The starting design is a 126-residue nanobody modelled with its three CDR loops resting against strands and neighbouring loops of its target, a Cupin 2 conserved barrel domain protein.

Target sequence: MNIFDLRDLSENEEIIKILAENENIKIEKIISTGQITDWQVSEKNEFVILIQGEAEIEFFEKKNLKKNEKIIENKSRTKNKKLKLLKGDTVLINRMEKHRVSYTSKSPCCIWVCIFFD

Starting design: AVQLQASGGGFVQPGGSLRLSCAASGFSVSVYAMGWFRQAPGKEREFVSAILWYGGKTYYADSVKGRFTISRDNSKNTVYLQMNSLRAEDTATYYCARFVRTVLPSDFSPSAVDVWGQGTQVTVSS

In silico complex, binder last:
Amino acid sequence: MNIFDLRDLSENEEIIKILAENENIKIEKIISTGQITDWQVSEKNEFVILIQGEAEIEFFEKKNLKKNEKIIENKSRTKNKKLKLLKGDTVLINRMEKHRVSYTSKSPCCIWVCIFFD
Amino acid sequence: AVQLQASGGGFVQPGGSLRLSCAASGFSVSVYAMGWFRQAPGKEREFVSAILWYGGKTYYADSVKGRFTISRDNSKNTVYLQMNSLRAEDTATYYCARFVRTVLPSDFSPSAVDVWGQGTQVTVSS
Repeated sequence: MNIFDLRDLSENEEIIKILAENENIKIEKIISTGQITDWQVSEKNEFVILIQGEAEIEFFEKKNLKKNEKIIENKSRTKNKKLKLLKGDTVLINRMEKHRVSYTSKSPCCIWVCIFFD
Repeated sequence: AVQLQASGGGFVQPGGSLRLSCAASGFSVSVYAMGWFRQAPGKEREFVSAILWYGGKTYYADSVKGRFTISRDNSKNTVYLQMNSLRAEDTATYYCARFVRTVLPSDFSPSAVDVWGQGTQVTVSS
């Protein structure tokens, strides 16, 4: 499979294909064309490689209040960490780390390689 | 468009069997956790079964263990629920579901579903 093959693009949903899998590891190619995700977690570590495009991943962070921050009505209202990804960038998302994809570019579209492991 | 089309419901006597099918379009059933829920009149929608995308592990509600079997046919992009030894309390509308990709086995609730299929009615009566 050619990682840059863009056949079967969908306007409404990411395209996900399995590149390799065994009992220890799952490797996926993902194509995004502006899609974003809701908050999610995984039992698996995920190593992310952005092959093409630009993207942003937002990590949910629970932090102690700083002196000059507003009073938090519930503990889940903390400022989230955003990570901008450019072509060639990598990031490790640890298991159970709450995150979401908050931005993916359309031109060029994003091509991701994601590796899931214990 | 992402769609789930459930079929195979019907009327059956107690002790009988039915096989539900859930045909998916717009995505591959091999890269998502898939499952079945059911809702009886006047009750909340409840978890029945799931099959995970990683490793193909299967999960069942206690009330259906040993009687129901979930499976996946990637070549037909279809998920099945084989229902054996049916009982009157299995009467419900059955819904095929696609879970968010990272659903945890302890978290098979309706809130973890990102795509619902149309329901198919199963009625178990003598």

Residues are numbered sequentially along each chain, not by an antibody scheme. The binder's CDR1 lies on target Ile16 and Ile18, and CDR2 sits around target Lys26. CDR3 pairs two arginines with target Glu13 and Glu28 and follows the target loop from Val41 to Glu43. All structures and outcomes here are computed predictions, plausible but untested by experiment. Each variant is built on and compared with the current lead, initially the starting design.

Binder Trp53, in CDR2, packs against target Lys26 and Phe116, and its backbone hydrogen-bonds to that lysine. Hypothetically, would Trp53→Asp make this binder worse at binding the target or better?

Worse, according to the prediction. The variant has no reliable pose. Aspartate could in principle pair with lysine, but probably cannot replace the packing of a broad ring.

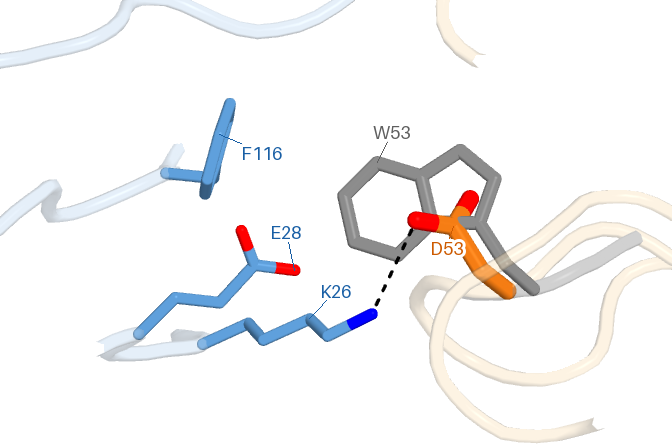
Trp53→Asp near target Lys26, Glu28 and Phe116, with the old side chain gray, the new one orange and target residues blue. Here and below, any dashes link polar atoms that lie close in one sampled model; the text counts only contacts that most of the models share.

Binder Phe27, in CDR1, has no steady target contact, while Thr102, in CDR3, touches target Val41 and Ser42 and hydrogen-bonds to the Val41 backbone. A colleague expects Phe27→Arg with Thr102→Ile to weaken binding. Does the prediction agree?

Yes, predicted binding is weaker. The binder cannot be placed with confidence, and the effects of the two substitutions cannot be separated.

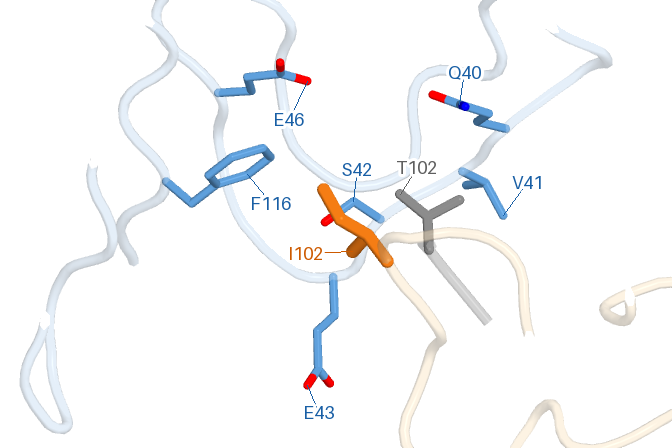
Thr102→Ile near target Gln40, Val41, Ser42 and Phe116.

Binder Ser30, in CDR1, grazes target Ile18 and Lys26. Tyr54, in CDR2, lies against target Ile25, Lys26 and Lys44 and hydrogen-bonds to the backbone of Asn24 and Ile25. How would you characterise the outcome of Ser30→Gln with Tyr54→Trp?

Predicted binding is greatly improved, and this variant becomes the current lead. Gln30 rests on target Ile18. Trp54 gives up the hydrogen bonds but extends its packing to target Asn24 and Phe116. Both larger side chains plausibly bury more surface, though neither can be credited alone.

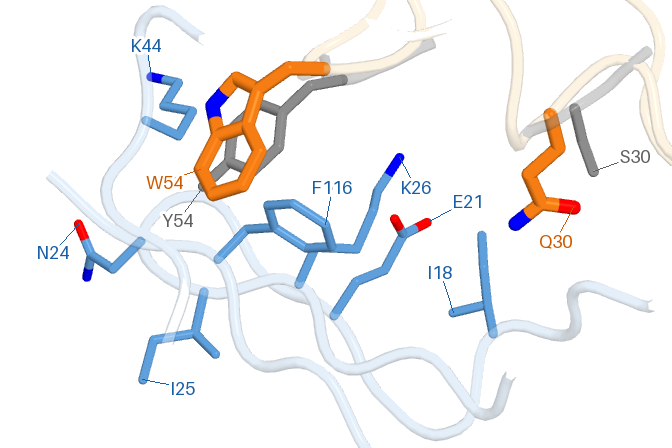
Ser30→Gln and Tyr54→Trp near target Ile18, Asn24, Lys26 and Phe116.

In CDR3, binder Arg98 forms a salt bridge with target Glu13, while Arg101 forms one with target Glu28 and leans on Ile16. Does Arg98→Pro with Arg101→Tyr help, hurt or make no difference?

It hurts predicted binding badly, and no dependable pose emerges. Neither replacement offers the glutamates a positive charge, and proline may also distort the base of the loop.

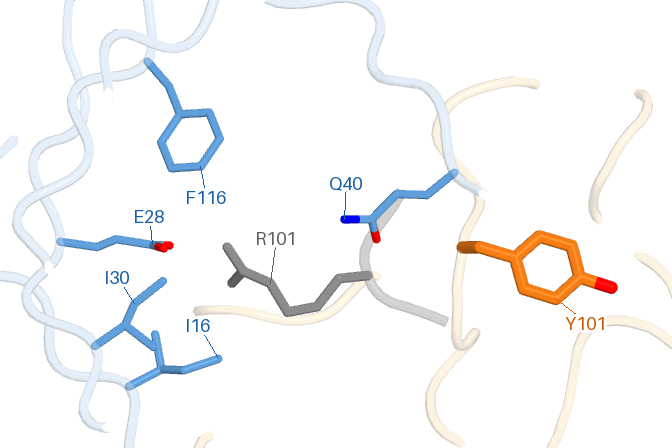
Arg101→Tyr, laid onto the earlier design's pose, near target Ile16, Glu28 and Ile30.

Further along CDR3, binder Leu104 contacts target Val41 and Glu43, and Pro105 just brushes that glutamate. Is Leu104→His with Pro105→Ala affinity-enhancing, affinity-reducing or neutral?

It is predicted to be affinity-reducing. His104 touches target Glu43 and Met96 but not Val41, and Ala105 stays marginal. Histidine may suit the nonpolar valine less well, or removing proline may loosen the loop.

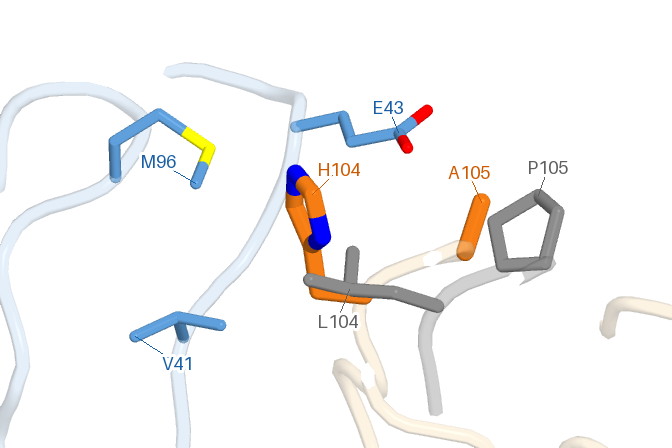
Leu104→His and Pro105→Ala near target Val41, Glu43 and Met96.

Binder Arg101 lies across target Ile16 and pairs with Glu28. Does Arg101→Ile on its own enhance binding?

No, it sharply reduces predicted binding and leaves the pose uncertain. Isoleucine is hydrophobic but shorter and uncharged, which suggests that this position needs arginine's reach and charge.

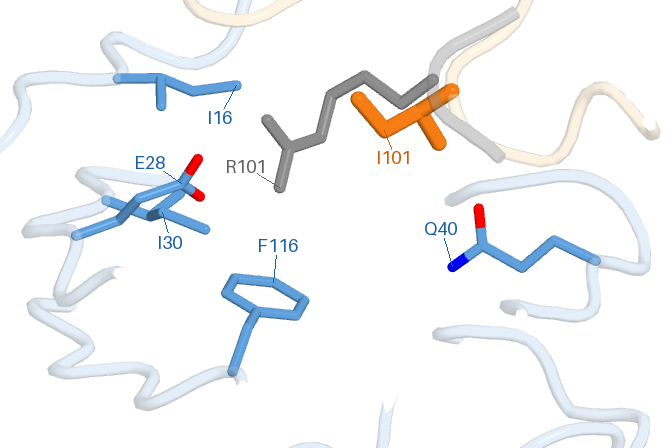
Arg101→Ile, laid onto the earlier design's pose, near target Ile16 and Glu28.

In the current lead, Trp53 packs against target Lys26, Lys44 and Phe116, and Leu104 against target Val41 and Glu43. Would Trp53→Leu with Leu104→Asn weaken the binder's hold on the target or strengthen it?

It is predicted to weaken that hold greatly. Leu53 keeps only its backbone hydrogen bond to target Lys26, and Asn104 touches only target Val41. The pose shifts, and binder Trp54 loses contact with target Asn24. Reduced packing at either substituted site could be responsible.

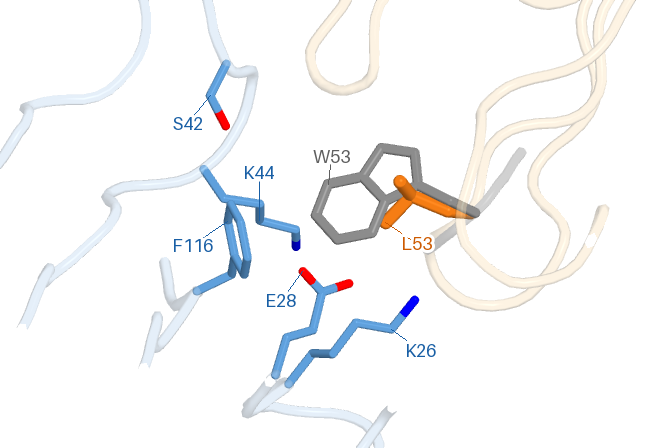
Trp53→Leu near target Lys26, Lys44 and Phe116.

Binder Trp53 and Trp54 share target Lys26, Lys44 and Phe116, and Trp54 also reaches target Asn24 and Ile25. Is it true, as a colleague suspects, that Trp53→Asn with Trp54→Tyr binds more poorly than the current lead?

Yes, it is predicted to bind much more poorly, with no trustworthy pose. Position 54 returns to its starting residue while position 53 loses its ring, so the shrunken aromatic surface is a likely cause.

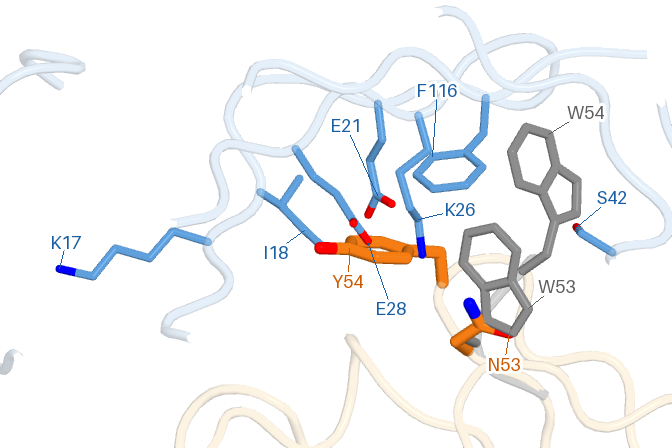
Trp53→Asn and Trp54→Tyr, laid onto the earlier design's pose, near target Ile18, Glu21, Lys26 and Phe116.

The same two tryptophans cover target Lys26, Lys44 and Phe116. How would you describe binding after Trp53→Glu with Trp54→Met?

It is predicted to be severely impaired, and the binder finds no convincing placement. A negative charge and a flexible nonpolar chain might seem suited to lysines and a phenylalanine, but together they apparently cannot stand in for two flat rings.

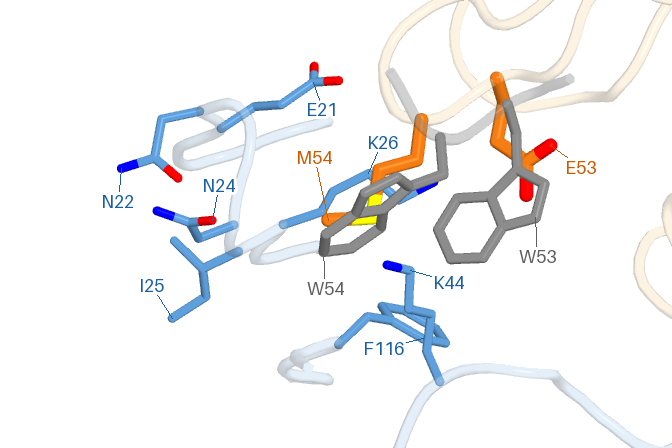
Trp53→Glu and Trp54→Met near target Asn24, Lys26, Lys44 and Phe116.

Binder Val31, in CDR1, sits on target Ile16 and Ile18, and Trp53 on target Lys26, Lys44 and Phe116. Would you rate Val31→Asn with Trp53→Asp helpful, harmful or neutral?

Harmful to predicted binding. Asn31 touches target Ile16 and hydrogen-bonds to its backbone, but loses Ile18. Asp53 forms a salt bridge with target Lys26, yet lies near the like-charged Glu28. Elsewhere, binder Trp54 gains contact with target Glu21 and a hydrogen bond to the Asn22 backbone, and binder Leu104 reaches target Ser42. Lost packing and charge repulsion seem to outweigh these gains.

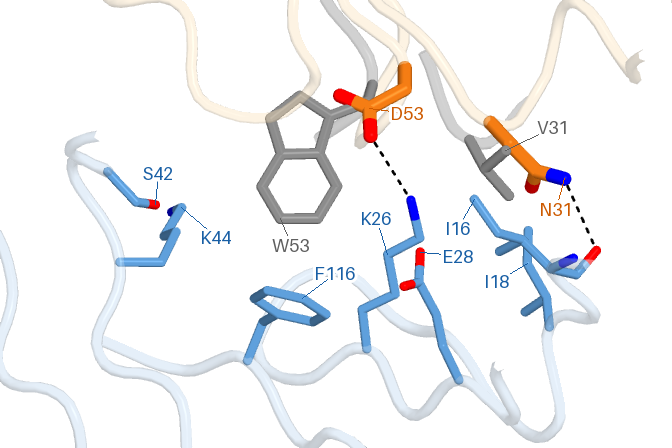
Val31→Asn and Trp53→Asp near target Ile16, Ile18, Lys26 and Glu28.

In the current lead, Thr102 touches target Gln40, Val41 and Ser42 and hydrogen-bonds to the Val41 backbone. Would you classify Thr102→Tyr as raising affinity, lowering it or neutral?

It raises predicted affinity, and this variant becomes the current lead. Tyr102 lets go of target Val41, keeps Gln40 and Ser42, and reaches Phe116. Packing between aromatic rings is probably worth more here than the lost hydrogen bond.

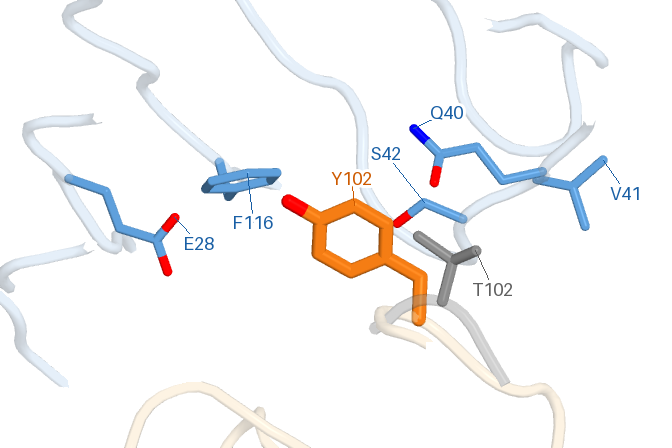
Thr102→Tyr near target Gln40, Val41, Ser42 and Phe116.

Binder Arg98 pairs with Glu13 in a target loop. Does Arg98→Thr strengthen binding?

No, predicted binding falls steeply, and the pose is no longer well defined. Short, neutral threonine cannot make the salt bridge, which may be what anchors this end of CDR3.

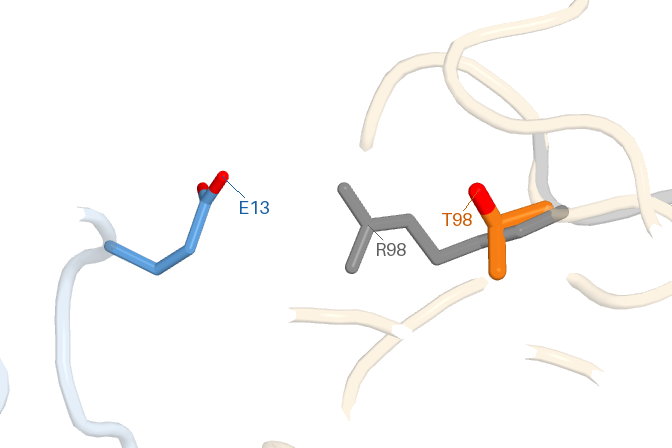
Arg98→Thr near target Glu13.

Binder Val31 and Arg101 both touch target Ile16, with the valine also on target Ile18 and the arginine paired with target Glu28. With Val31→Tyr and Arg101→Leu, would you expect the binder to hold the target less tightly or more?

Much less tightly in the prediction, which yields no reliable pose. Losing the salt bridge would fit the earlier results at position 101, but this variant cannot tell that effect from the tyrosine's.

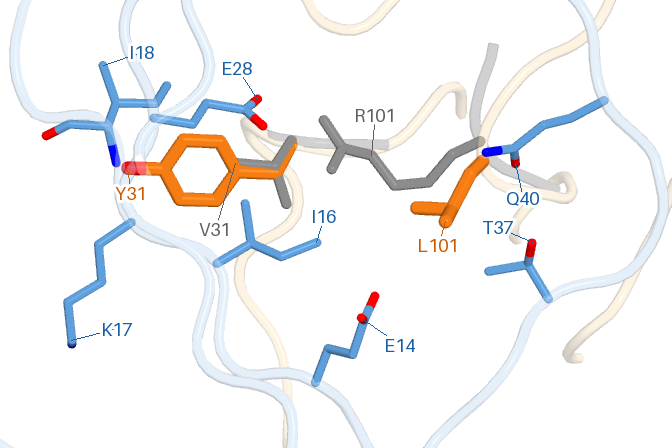
Val31→Tyr and Arg101→Leu, laid onto the earlier design's pose, near target Ile16, Ile18 and Glu28.

Binder Trp54 covers target Asn24, Ile25, Lys26, Lys44 and Phe116, while Leu104 meets target Val41, Glu43 and Met96. A colleague thinks Trp54→Arg with Leu104→Phe will weaken binding. Would you agree?

Yes, predicted binding is far weaker, and the binder's placement is doubtful. Arginine may be repelled by the lysines, and phenylalanine may fit leucine's site poorly, but neither is tested alone.

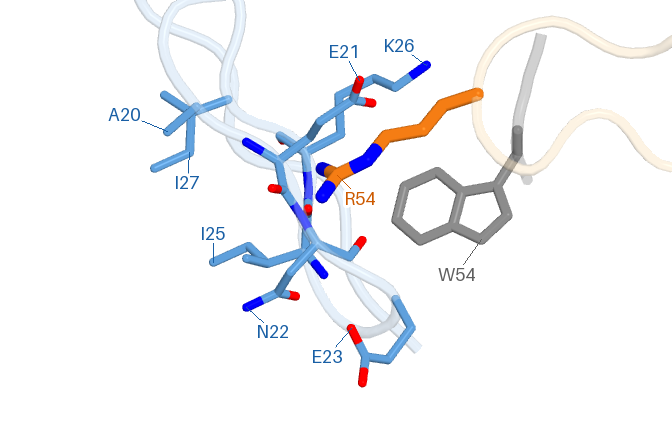
Trp54→Arg, laid onto the earlier design's pose, near target Glu21, Ile25 and Lys26.

Binder Val31 rests on the strand residues Ile16 and Ile18 of the target. How would you characterise Val31→Tyr by itself?

Predicted binding is strongly impaired, with no credible pose even though binder Arg101 is retained. The space over the isoleucines probably suits a compact nonpolar side chain and cannot accommodate tyrosine.

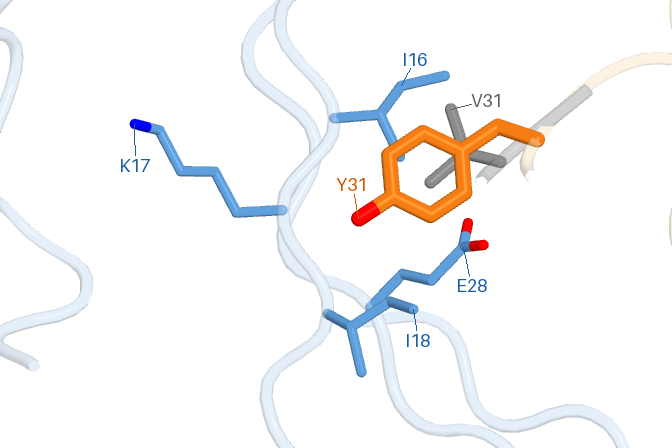
Val31→Tyr near target Ile16, Lys17 and Ile18.

Binder Leu52, in CDR2, makes no lasting target contact, and Tyr102 lies against target Gln40, Ser42 and Phe116. Does Leu52→Ser with Tyr102→Phe help, hurt or change nothing?

It helps predicted binding, and both substitutions pass into the current lead. Phe102 keeps the same partners, and Ser52 still has no steady one. The backbone of binder Gln30 gains a hydrogen bond to target Lys26, while binder Tyr32 loses its packing on target Ile16. These contacts do not clearly explain the gain or show which substitution supplies it.

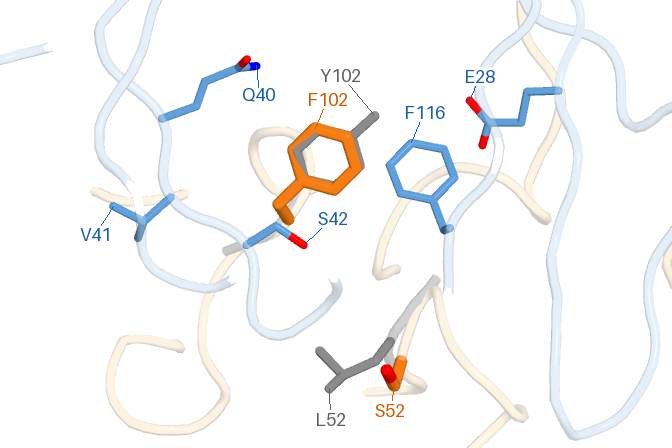
Leu52→Ser and Tyr102→Phe, with target Gln40, Ser42 and Phe116.

Binder Tyr32, in CDR1, now only skims target Glu13 and Ile16. Is Tyr32→Leu affinity-enhancing, affinity-reducing or neutral?

Affinity-reducing, as modelled. Leu32 makes no stable target contact, and binder Leu104 loses target Val41 and Met96. The tyrosine may therefore act indirectly, by supporting the position of CDR3.

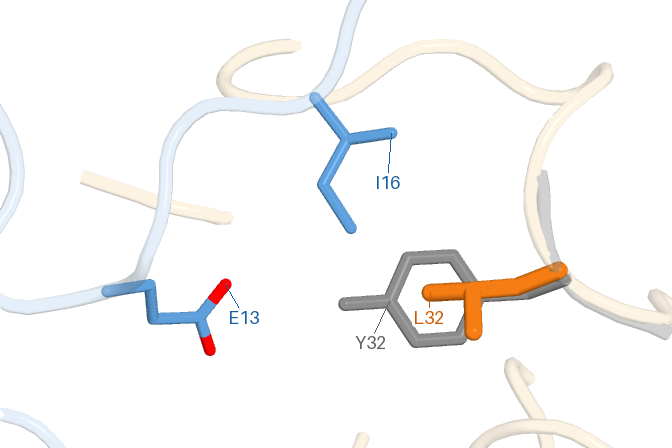
Tyr32→Leu, with target Glu13 and Ile16.

Binder Ser28, also in CDR1, makes only glancing contact with target Ile16. Does Ser28→Thr enhance binding?

No, predicted binding is about the same, and the current lead stays. Thr28 hydrogen-bonds to the backbone of target Ile16, but that bond may do little more than replace one with water.

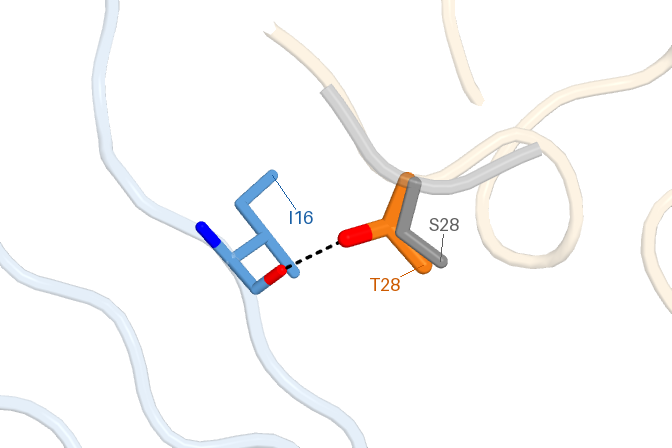
Ser28→Thr near target Ile16.

The best design overall carries Ser30→Gln, Leu52→Ser, Tyr54→Trp and Thr102→Phe. Its modelled interface is confident, and it is predicted to bind far better than the starting design.

Final design: AVQLQASGGGFVQPGGSLRLSCAASGFSVQVYAMGWFRQAPGKEREFVSAISWWGGKTYYADSVKGRFTISRDNSKNTVYLQMNSLRAEDTATYYCARFVRFVLPSDFSPSAVDVWGQGTQVTVSS

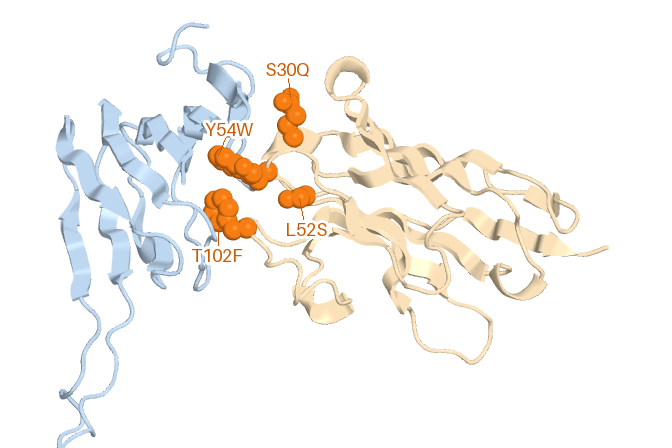
The final complex, with the target pale blue, the binder pale orange and side chains that differ from the start as orange spheres.

Against this target, the predictions favor an aromatic cluster of binder Trp53, Trp54 and Phe102 around target Phe116, with the tryptophans also covering target Lys26 and Lys44. Tyrosine at binder position 102 also outperforms threonine. The predictions likewise favor arginines at binder positions 98 and 101, paired with target Glu13 and Glu28, and a compact valine at 31 over target Ile16 and Ile18. Binder Tyr32 appears worth keeping despite its slight contact. The case is less direct for binder Gln30, which touches target Ile18 and hydrogen-bonds to Glu21 and Lys26, for binder Leu104 on target Val41, Glu43 and Met96, and for binder Ser52, since these positions change only alongside others.

The predictions argue against removing either arginine, putting a bulky ring at position 31, or trading the CDR2 tryptophans for smaller or charged residues, even when a new salt bridge is on offer.